The target is a bacterial PucR C-terminal helix-turn-helix domain-containing protein, or possibly one domain of it. Its site is a mostly helical surface bordered by loops, and the starting design is a three-helix minibinder of 76 residues.

Target sequence: MPQVAARITSDQEKWLKDYFRTKSAGAEFILPWVVDTFFQAISIIKHTFSDSELALIISAHKNLRIQPENSSKEYLQLRVANACNTKQLHNIYGLSRDTLEAKLTKLTNTDAAALMVWAAAFWVSKNCSADNISEYIRHY

Starting binder: MDKRLQFIADMAQLNDSKEKLRELLEHISMAEKSVIQDADERTAGMSEEIQEMARDAVRAYFKEMRGIVEDVIDAL

Computed backbone of the complex, before any changes:
């Protein structure tokens, strides 16, 4: 049985338990997994991608449009490919495009979803700018 | 500080563009669909009741996420 990589807060656990009212053998596995989805995913993502790769991914999400029928992984792949093709961001950040795209391909659906929302959230925060991307990555 | 409270604090600093906030809601809804796919894979071979409990847990989490953004939109 894999080790639980993350813990939930007591407030998160209380909210989840209040919502469902029961525990079963399956629920004991499902509740920690749901919590891991977005509460711990940033840490896992930071271990998977370099700071330069994360900065590129955030930069690629400046225009927050979603295409219908894309999965989160497909959307990430498209945004990154567009940024590399049109703005040469991989050259600007001094990174290998092939390495970055391979890492994106290996993401689970859950990690891709977390990365997508995390990158998009930067551009809706107050005072977002390209100059603040490094601080966002370091802070979170 | 735990990751949920930090993420909520980040969302509380949202800018005042309703258009950007609605696009973020679309991202959150796309994320929910992707996580439900993983929930279905993780519960494969379990009872239908457990599978539906997993989907409902994911839906409840993302409903809370959207609710935070919707409250900001409504305040603008």
């Amino acid at each position: 049985m894999p080790q639980v990589a993350a813990r939930i807060t007591s407030d998160q656990e209380k909210w989840l338990k209040d919502y469902f009212r029961t525990k079963s053998a399956g629920a004991e596995f499902i509740l920690p997994w749901v919590v891991d989805t977005f509460f711990q995913a940033i840490s896992i993502i930071k271990h998977t991608f370099s700071d330069s790769e994360l900065a590129l991914i955030i930069s690629a999400h400046k225009n927050l449009r979603i295409q219908p029928e894309n999965s989160s992984k497909e959307y990430l792949q498209l945004r990154v490919a567009n940024a590399c093709n049109t703005k040469q961001l991989h050259n600007i950040y001094g990174l290998s495009r092939d390495t970055l795209e391979a890492k994106l391909t290996k993401l689970t659906n859950t990690d891709a979803a977390a990365l997508m929302v995390w990158a998009a959230a930067f551009w809706v925060s107050k005072n977002c700018s390209a100059d603040n991307i490094s601080e966002y990555i370091r802070h979170y | 500080m735990d990751k949920r409270l930090q993420f909520i604090a980040d969302m509380a600093q949202l800018n005042d563009s309703k258009e950007k906030l609605r696009e973020l809601l679309e991202h959150i809804s796309m994320a929910e669909k992707s996580v439900i796919q993983d929930a279905d894979e993780r519960t494969a071979g379990m009872s239908e009741e457990i599978q539906e409990m997993a989907r409902d847990a994911v839906r409840a989490y993302f409903k809370e996420m959207r609710g935070i953004v919707e409250d900001v939109i409504d305040a603008l």

Every structure here, and the effect of every sequence change, is computed rather than measured. Each mutant is made from the running best, initially the starting design, and mutated positions always belong to the binder.

## Mutant 1: position 27

Is H to Y at position 27 an improvement over the running best for binding the target?

Prediction: No, it's on par. In helix 2, either ring rests against the target's L64, I66, Y75, M116 and A120 and hydrogen-bonds to Y75. Tyrosine seems to repeat histidine's job, and H27 stays.

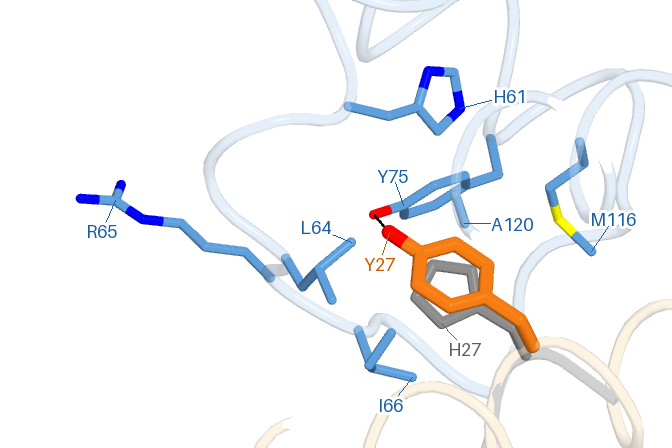
H to Y at position 27 near the target's L64, I66 and Y75, with the old side chain gray, the new one orange and target residues blue. The close-ups each come from a single predicted structure, whose polar contacts are dashed; only those that persist from model to model count as bonds in the text.

## Mutant 2: position 35

Does V to D at position 35 undermine what the running best already does well against the target?

Prediction: Yes, it undermines it badly. V35, in helix 2, nestles against the target's W33, F38 and T110, whereas the mutant cannot be placed reliably on the target. Burying a charge beside aromatic rings is probably too costly, so valine remains.

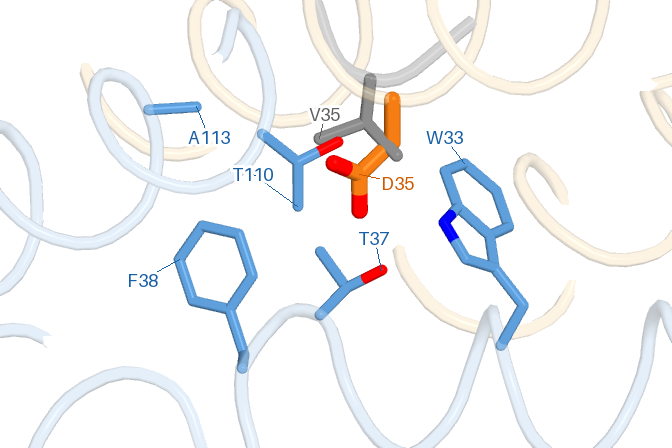
V to D at position 35, overlaid on the earlier pose, with the target's W33, F38 and T110.

## Mutant 3: positions 3, 14 and 15

Does binding rise after K to R at position 3, L to M at position 14 and N to S at position 15?

Prediction: Yes, it rises sharply. In helix 1, R3 leans on the target's Y140, which lysine only grazed, and M14 meets the target's S125 where leucine met V124. In the following loop, S15 keeps a hydrogen bond to the target's V124 backbone but gives up asparagine's backbone-to-backbone bond and its contact with K126.

The binder's F7 and M11 also gain contact with the target's F122, suggesting that helix 1 seats better. No single mutation can take the credit, and all three enter the running best.

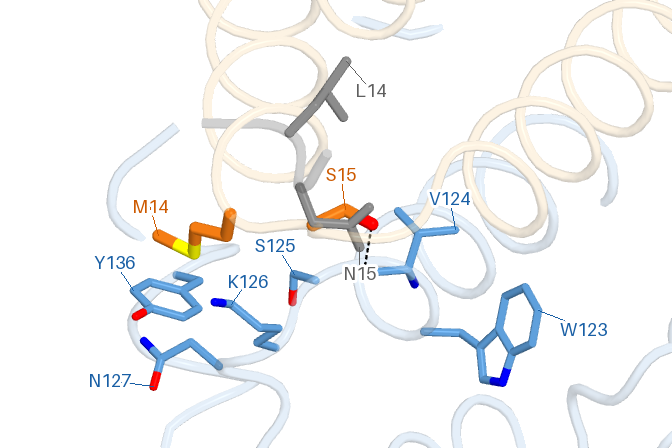
N to S at position 15 and L to M at position 14, beside the target's V124, S125 and K126.

## Mutant 4: position 16

Is D to I at position 16 an improvement for binding?

Prediction: No, it's a large step backward. The loop residue D16 lies against the target's K126, and with isoleucine no dependable complex emerges. A hydrocarbon side chain cannot offer lysine an opposite charge, which may explain the loss. D16 is kept.

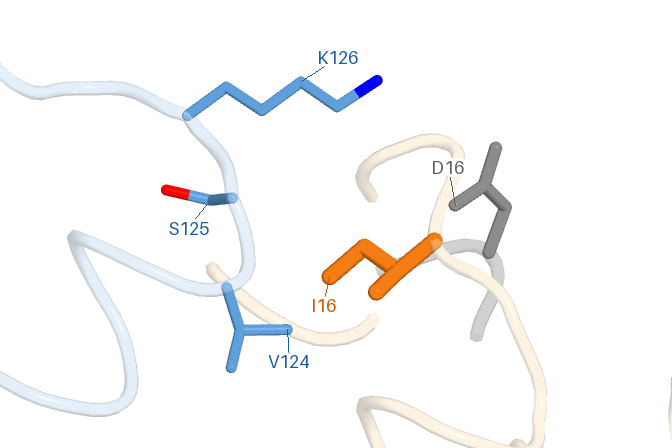
D to I at position 16, near the target's V124, S125 and K126.

## Mutant 5: position 23

Does E to F at position 23 undermine the running best?

Prediction: No, it keeps pace. E23, in helix 2, touches the target's W123, and phenylalanine adds H61 and L64 to that. The wider contact brings no clear benefit, so the mutation is left behind.

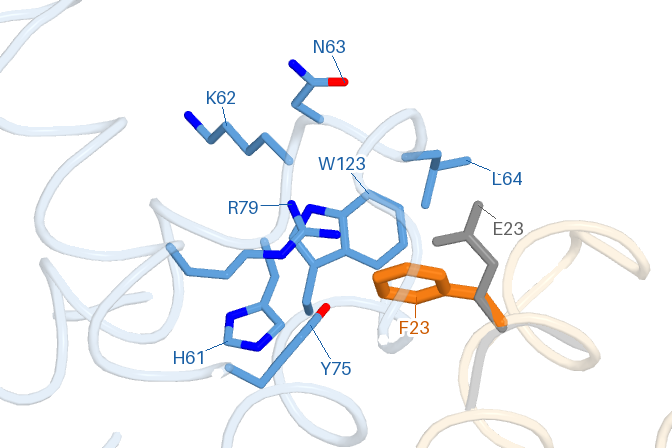
E to F at position 23, with the target's H61, L64 and W123.

## Mutant 6: position 50

Does binding rise after I to M at position 50?

Prediction: No, it stays flat. I50, in helix 3, rests on the target's G26, while methionine finds no lasting partner. That contact appears to matter little, and the running best is unchanged.

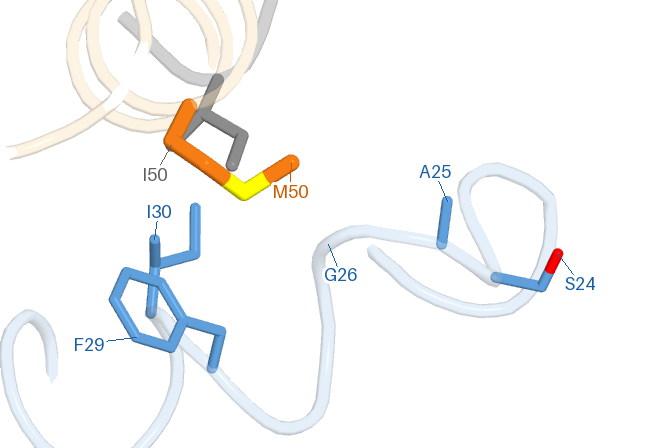
I to M at position 50, near the target's G26 and I30.

## Mutant 7: positions 20, 38 and 52

Do K to T at position 20, D to Q at position 38 and E to G at position 52 together improve binding?

Prediction: No, they are a major step backward. In helix 2, T20 keeps the target's V124 but loses W123. D38 hydrogen-bonds to the target's N109 and T110, including the T110 backbone, whereas glutamine keeps only the T110 side-chain bond. Position 52 makes no persistent target contact either way, though glycine may loosen helix 3. The blame cannot be apportioned, and none is kept.

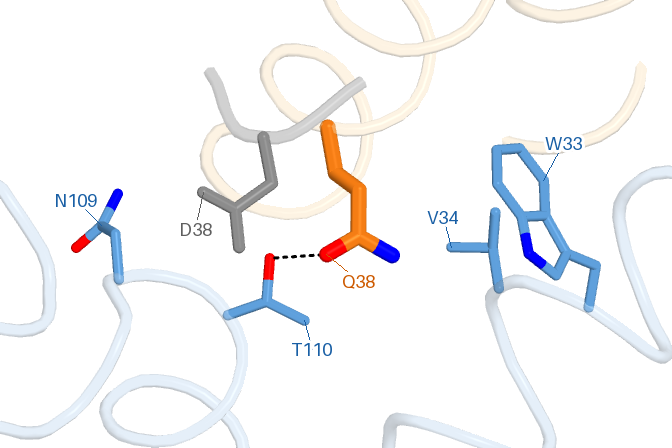
D to Q at position 38, beside the target's N109 and T110.

## Mutant 8: position 38

Does D to N at position 38 undermine the running best?

Prediction: Yes, it undermines it. The binder adopts a different pose, with N38 hydrogen-bonding to the target's D18 and R21 instead of N109 and T110. Asparagine is nearly aspartate's shape, so the charged carboxylate, a strong hydrogen-bond acceptor, probably helps hold the original placement. D38 stays.

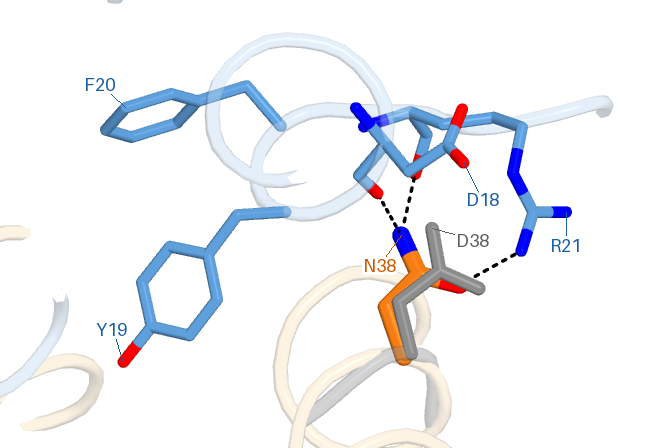
D to N at position 38, with the old binder overlaid on the new pose, near the target's D18 and R21.

## Mutant 9: position 38

Does binding rise after D to L at position 38?

Prediction: No, it falls steeply. Leucine cannot make aspartate's hydrogen bonds to the target's N109 and T110, and the mutant has no trustworthy pose. This again suggests a need for the carboxylate, which is retained.

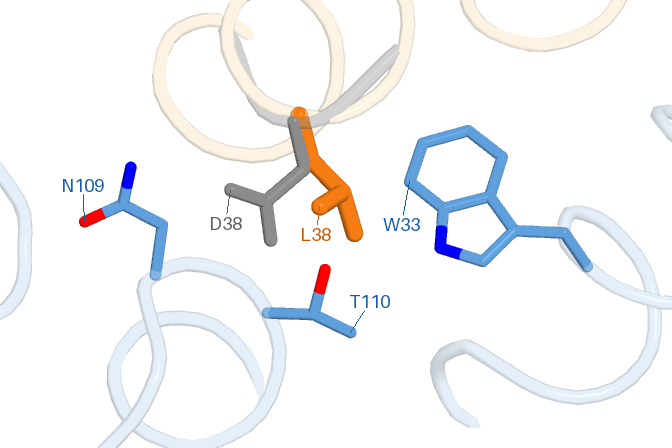
D to L at position 38, overlaid on the earlier pose, with the target's W33, N109 and T110.

## Mutant 10: position 15

Is S to H at position 15 an improvement for binding?

Prediction: No, it's a step backward. Serine hydrogen-bonds to the target's V124 backbone, while histidine merely brushes V124, S125 and K126. The binder's D16 picks up a backbone bond to that valine, apparently without making up the loss. The ring may be too bulky for this loop, and S15 remains.

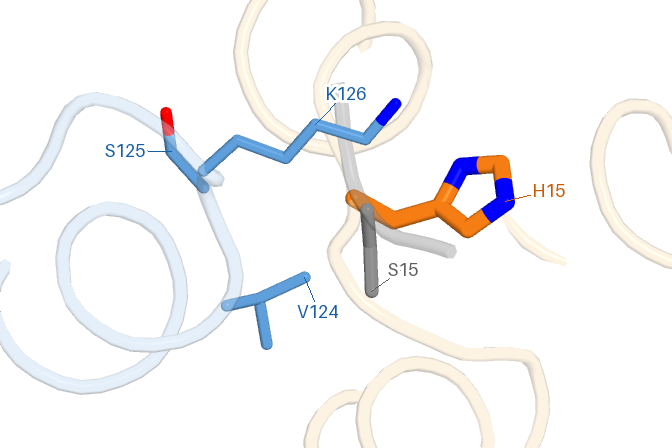
S to H at position 15, beside the target's V124, S125 and K126.

## Mutant 11: positions 15, 16 and 41

Do S to H at position 15, D to W at position 16 and E to Y at position 41 undermine the running best?

Prediction: Yes, severely. S15 and D16 engage the target's V124 and K126, and E41, in helix 2, only skims its N109. With rings at all three positions, no convincing complex forms. Histidine alone does less harm, so the other mutations probably add to it, plausibly through the loss of D16. All are discarded.

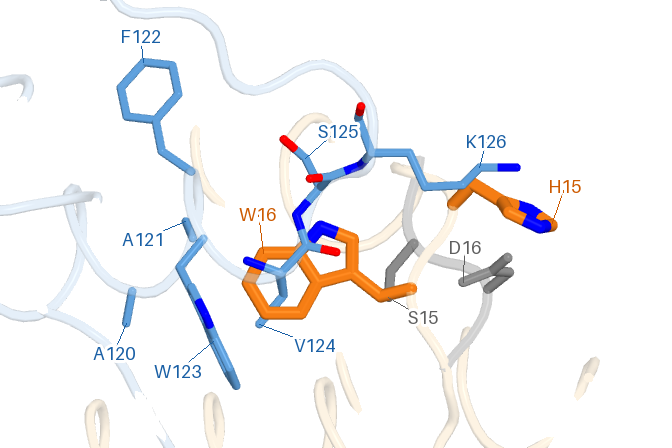
D to W at position 16 and S to H at position 15, overlaid on the earlier pose, near the target's V124 and K126.

## Mutant 12: positions 21, 28 and 57

Does binding rise after L to P at position 21, I to V at position 28 and A to S at position 57?

Prediction: No, it falls. In helix 2, P21 sits closer against the target's V124 than leucine did, but the shorter V28 nearly loses the target's V117. In helix 3, position 57 trades the target's F20 for L31. The binder's S15 also loses its hydrogen bond to the target backbone. Proline may distort the helix, but these effects cannot be separated, and none is carried forward.

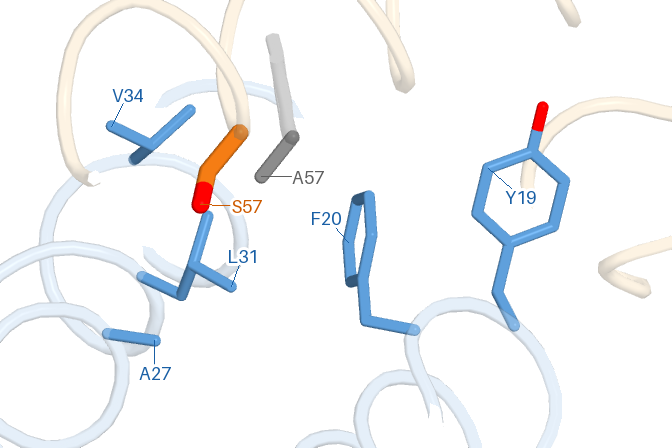
A to S at position 57, near the target's F20 and L31.

## Mutant 13: position 1

Is M to L at position 1 an improvement for binding?

Prediction: No, it's on par. Neither side chain at the binder's tip holds on to the target, so M1 stays.

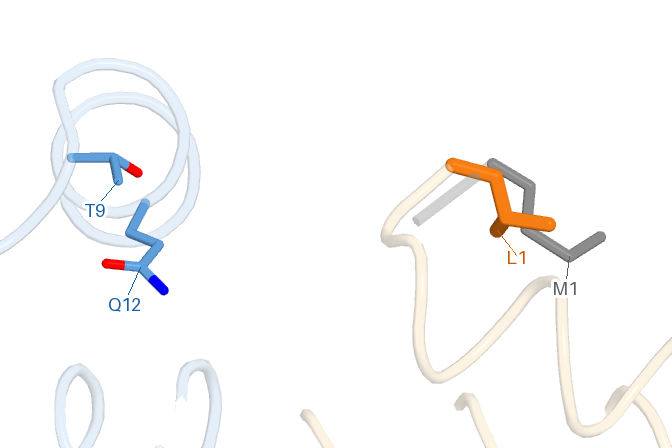
M to L at position 1, with the target's T9 and Q12.

## Mutant 14: position 4

Does R to F at position 4 undermine the running best?

Prediction: No, it builds on it. R4, in helix 1, lies on the target's F38 and F39 and hydrogen-bonds to the F38 backbone. Phenylalanine gives up that bond and settles among the target's F38, A41, I42, A114, V117 and W118. Filling this nonpolar pocket with an uncharged ring seems worth more than the bond. F4 joins the running best.

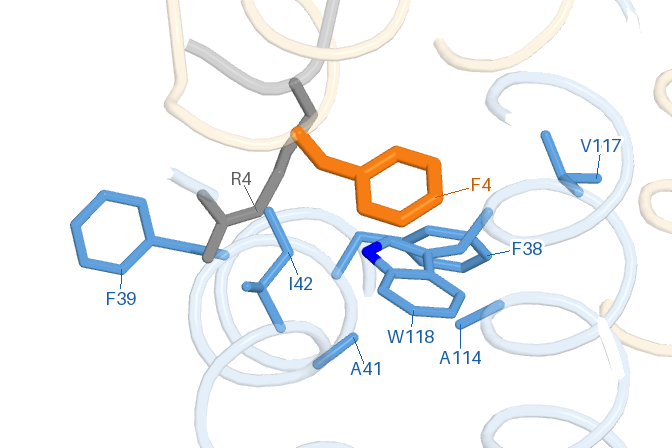
R to F at position 4, among the target's F38, I42, V117 and W118.

## Mutant 15: position 23

Does binding rise after E to R at position 23?

Prediction: Yes, it rises. In the current running best, glutamate touches the target's L64. Arginine does too, and even brings its positive charge near the target's R65, so the local contacts do not explain the gain. Elsewhere, the binder's K20 gains the target's L64 and its M30 gains S71 and S72, perhaps reflecting a better seating of helix 2. R23 is carried forward.

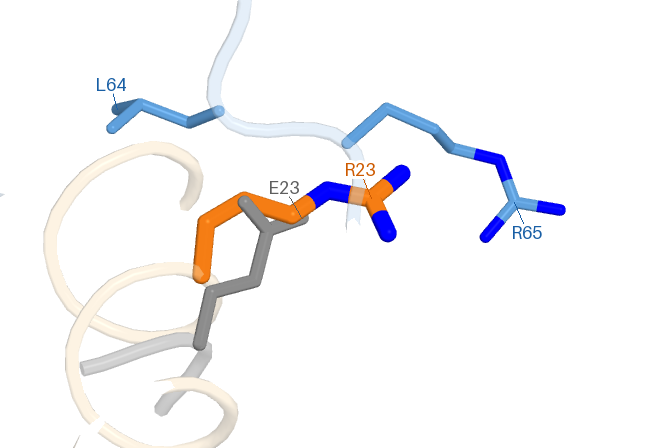
E to R at position 23, beside the target's L64 and R65.

## Mutant 16: position 16

Is D to N at position 16 an improvement for binding?

Prediction: No, it's a long step backward. Aspartate sits against the target's K126, which asparagine hardly reaches. Since a close uncharged mimic suffers as isoleucine does, the negative charge is probably what counts. D16 stays.

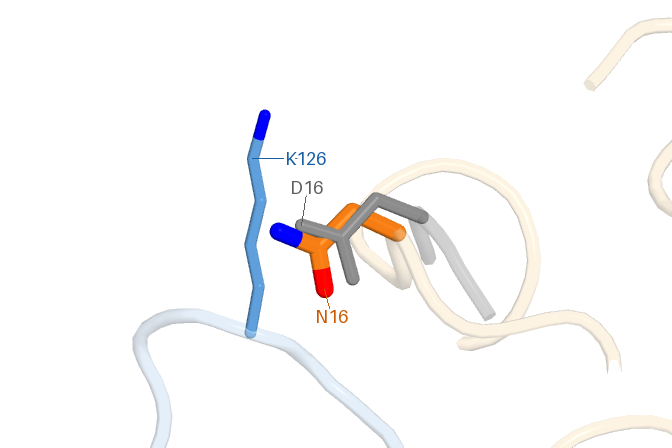
D to N at position 16, with the target's K126.

## Mutant 17: position 30

Does M to V at position 30 undermine the running best?

Prediction: Yes, it undermines it. From helix 2, methionine spans the target's I66, N70, S71, S72, Y75 and M116, while valine reaches only I66 and M116. The short, branched side chain seems unable to fill the space, so M30 is kept.

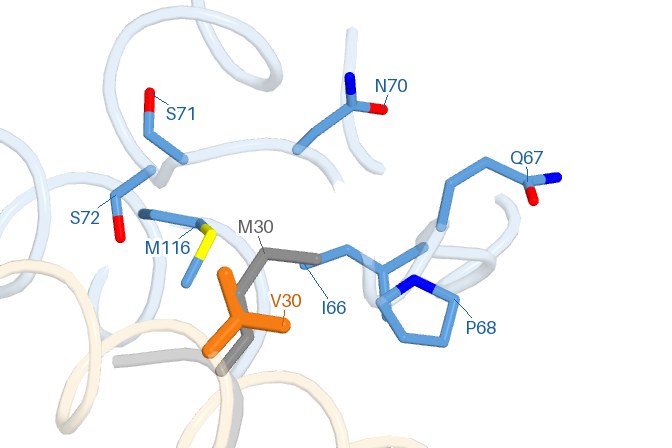
M to V at position 30, with the target's I66, N70, S71, S72 and M116.

## The overall best

The overall best is mutant 15, which carries R3, F4, M14, S15 and R23. Its modelled interface is confident, and it is predicted to bind far better than the starting design.

Final binder: MDRFLQFIADMAQMSDSKEKLRRLLEHISMAEKSVIQDADERTAGMSEEIQEMARDAVRAYFKEMRGIVEDVIDAL

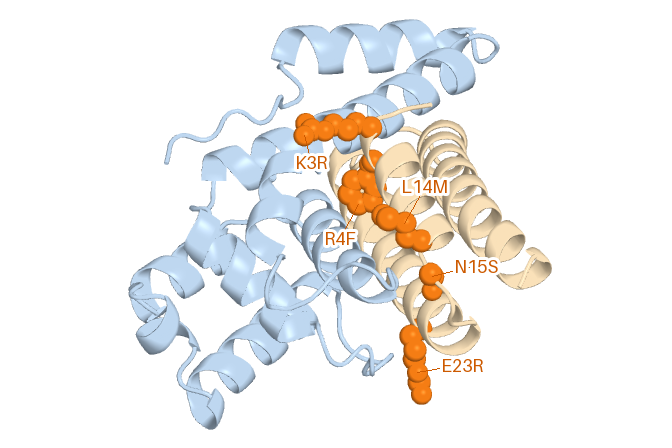
The whole final complex, with the target pale blue, the binder pale orange and the side chains that differ from the start as orange spheres.

## What this target wants

The predictions favor nonpolar side chains in the target's nonpolar recesses: phenylalanine at binder position 4 for the pocket around F38 and W118, a long methionine at 30 between I66 and Y75, and valine at 35 against F38 and T110. The binder's F7 and M11 extend this packing over the target's F122, though neither is tested by mutation.

They also favor specific polar anchors: aspartate at 16 beside the target's K126, aspartate at 38 bonding to its T110, and a small hydrogen-bonding residue at 15 for its V124 backbone. Arginine is preferred at 23 for unclear reasons, while positions 1, 27 and 50 tolerate the similar side chains tried.

The predictions argue against a negative charge at 35, a bulky ring at 15, a short side chain at 30, and neutralizing either anchoring aspartate, even with asparagine.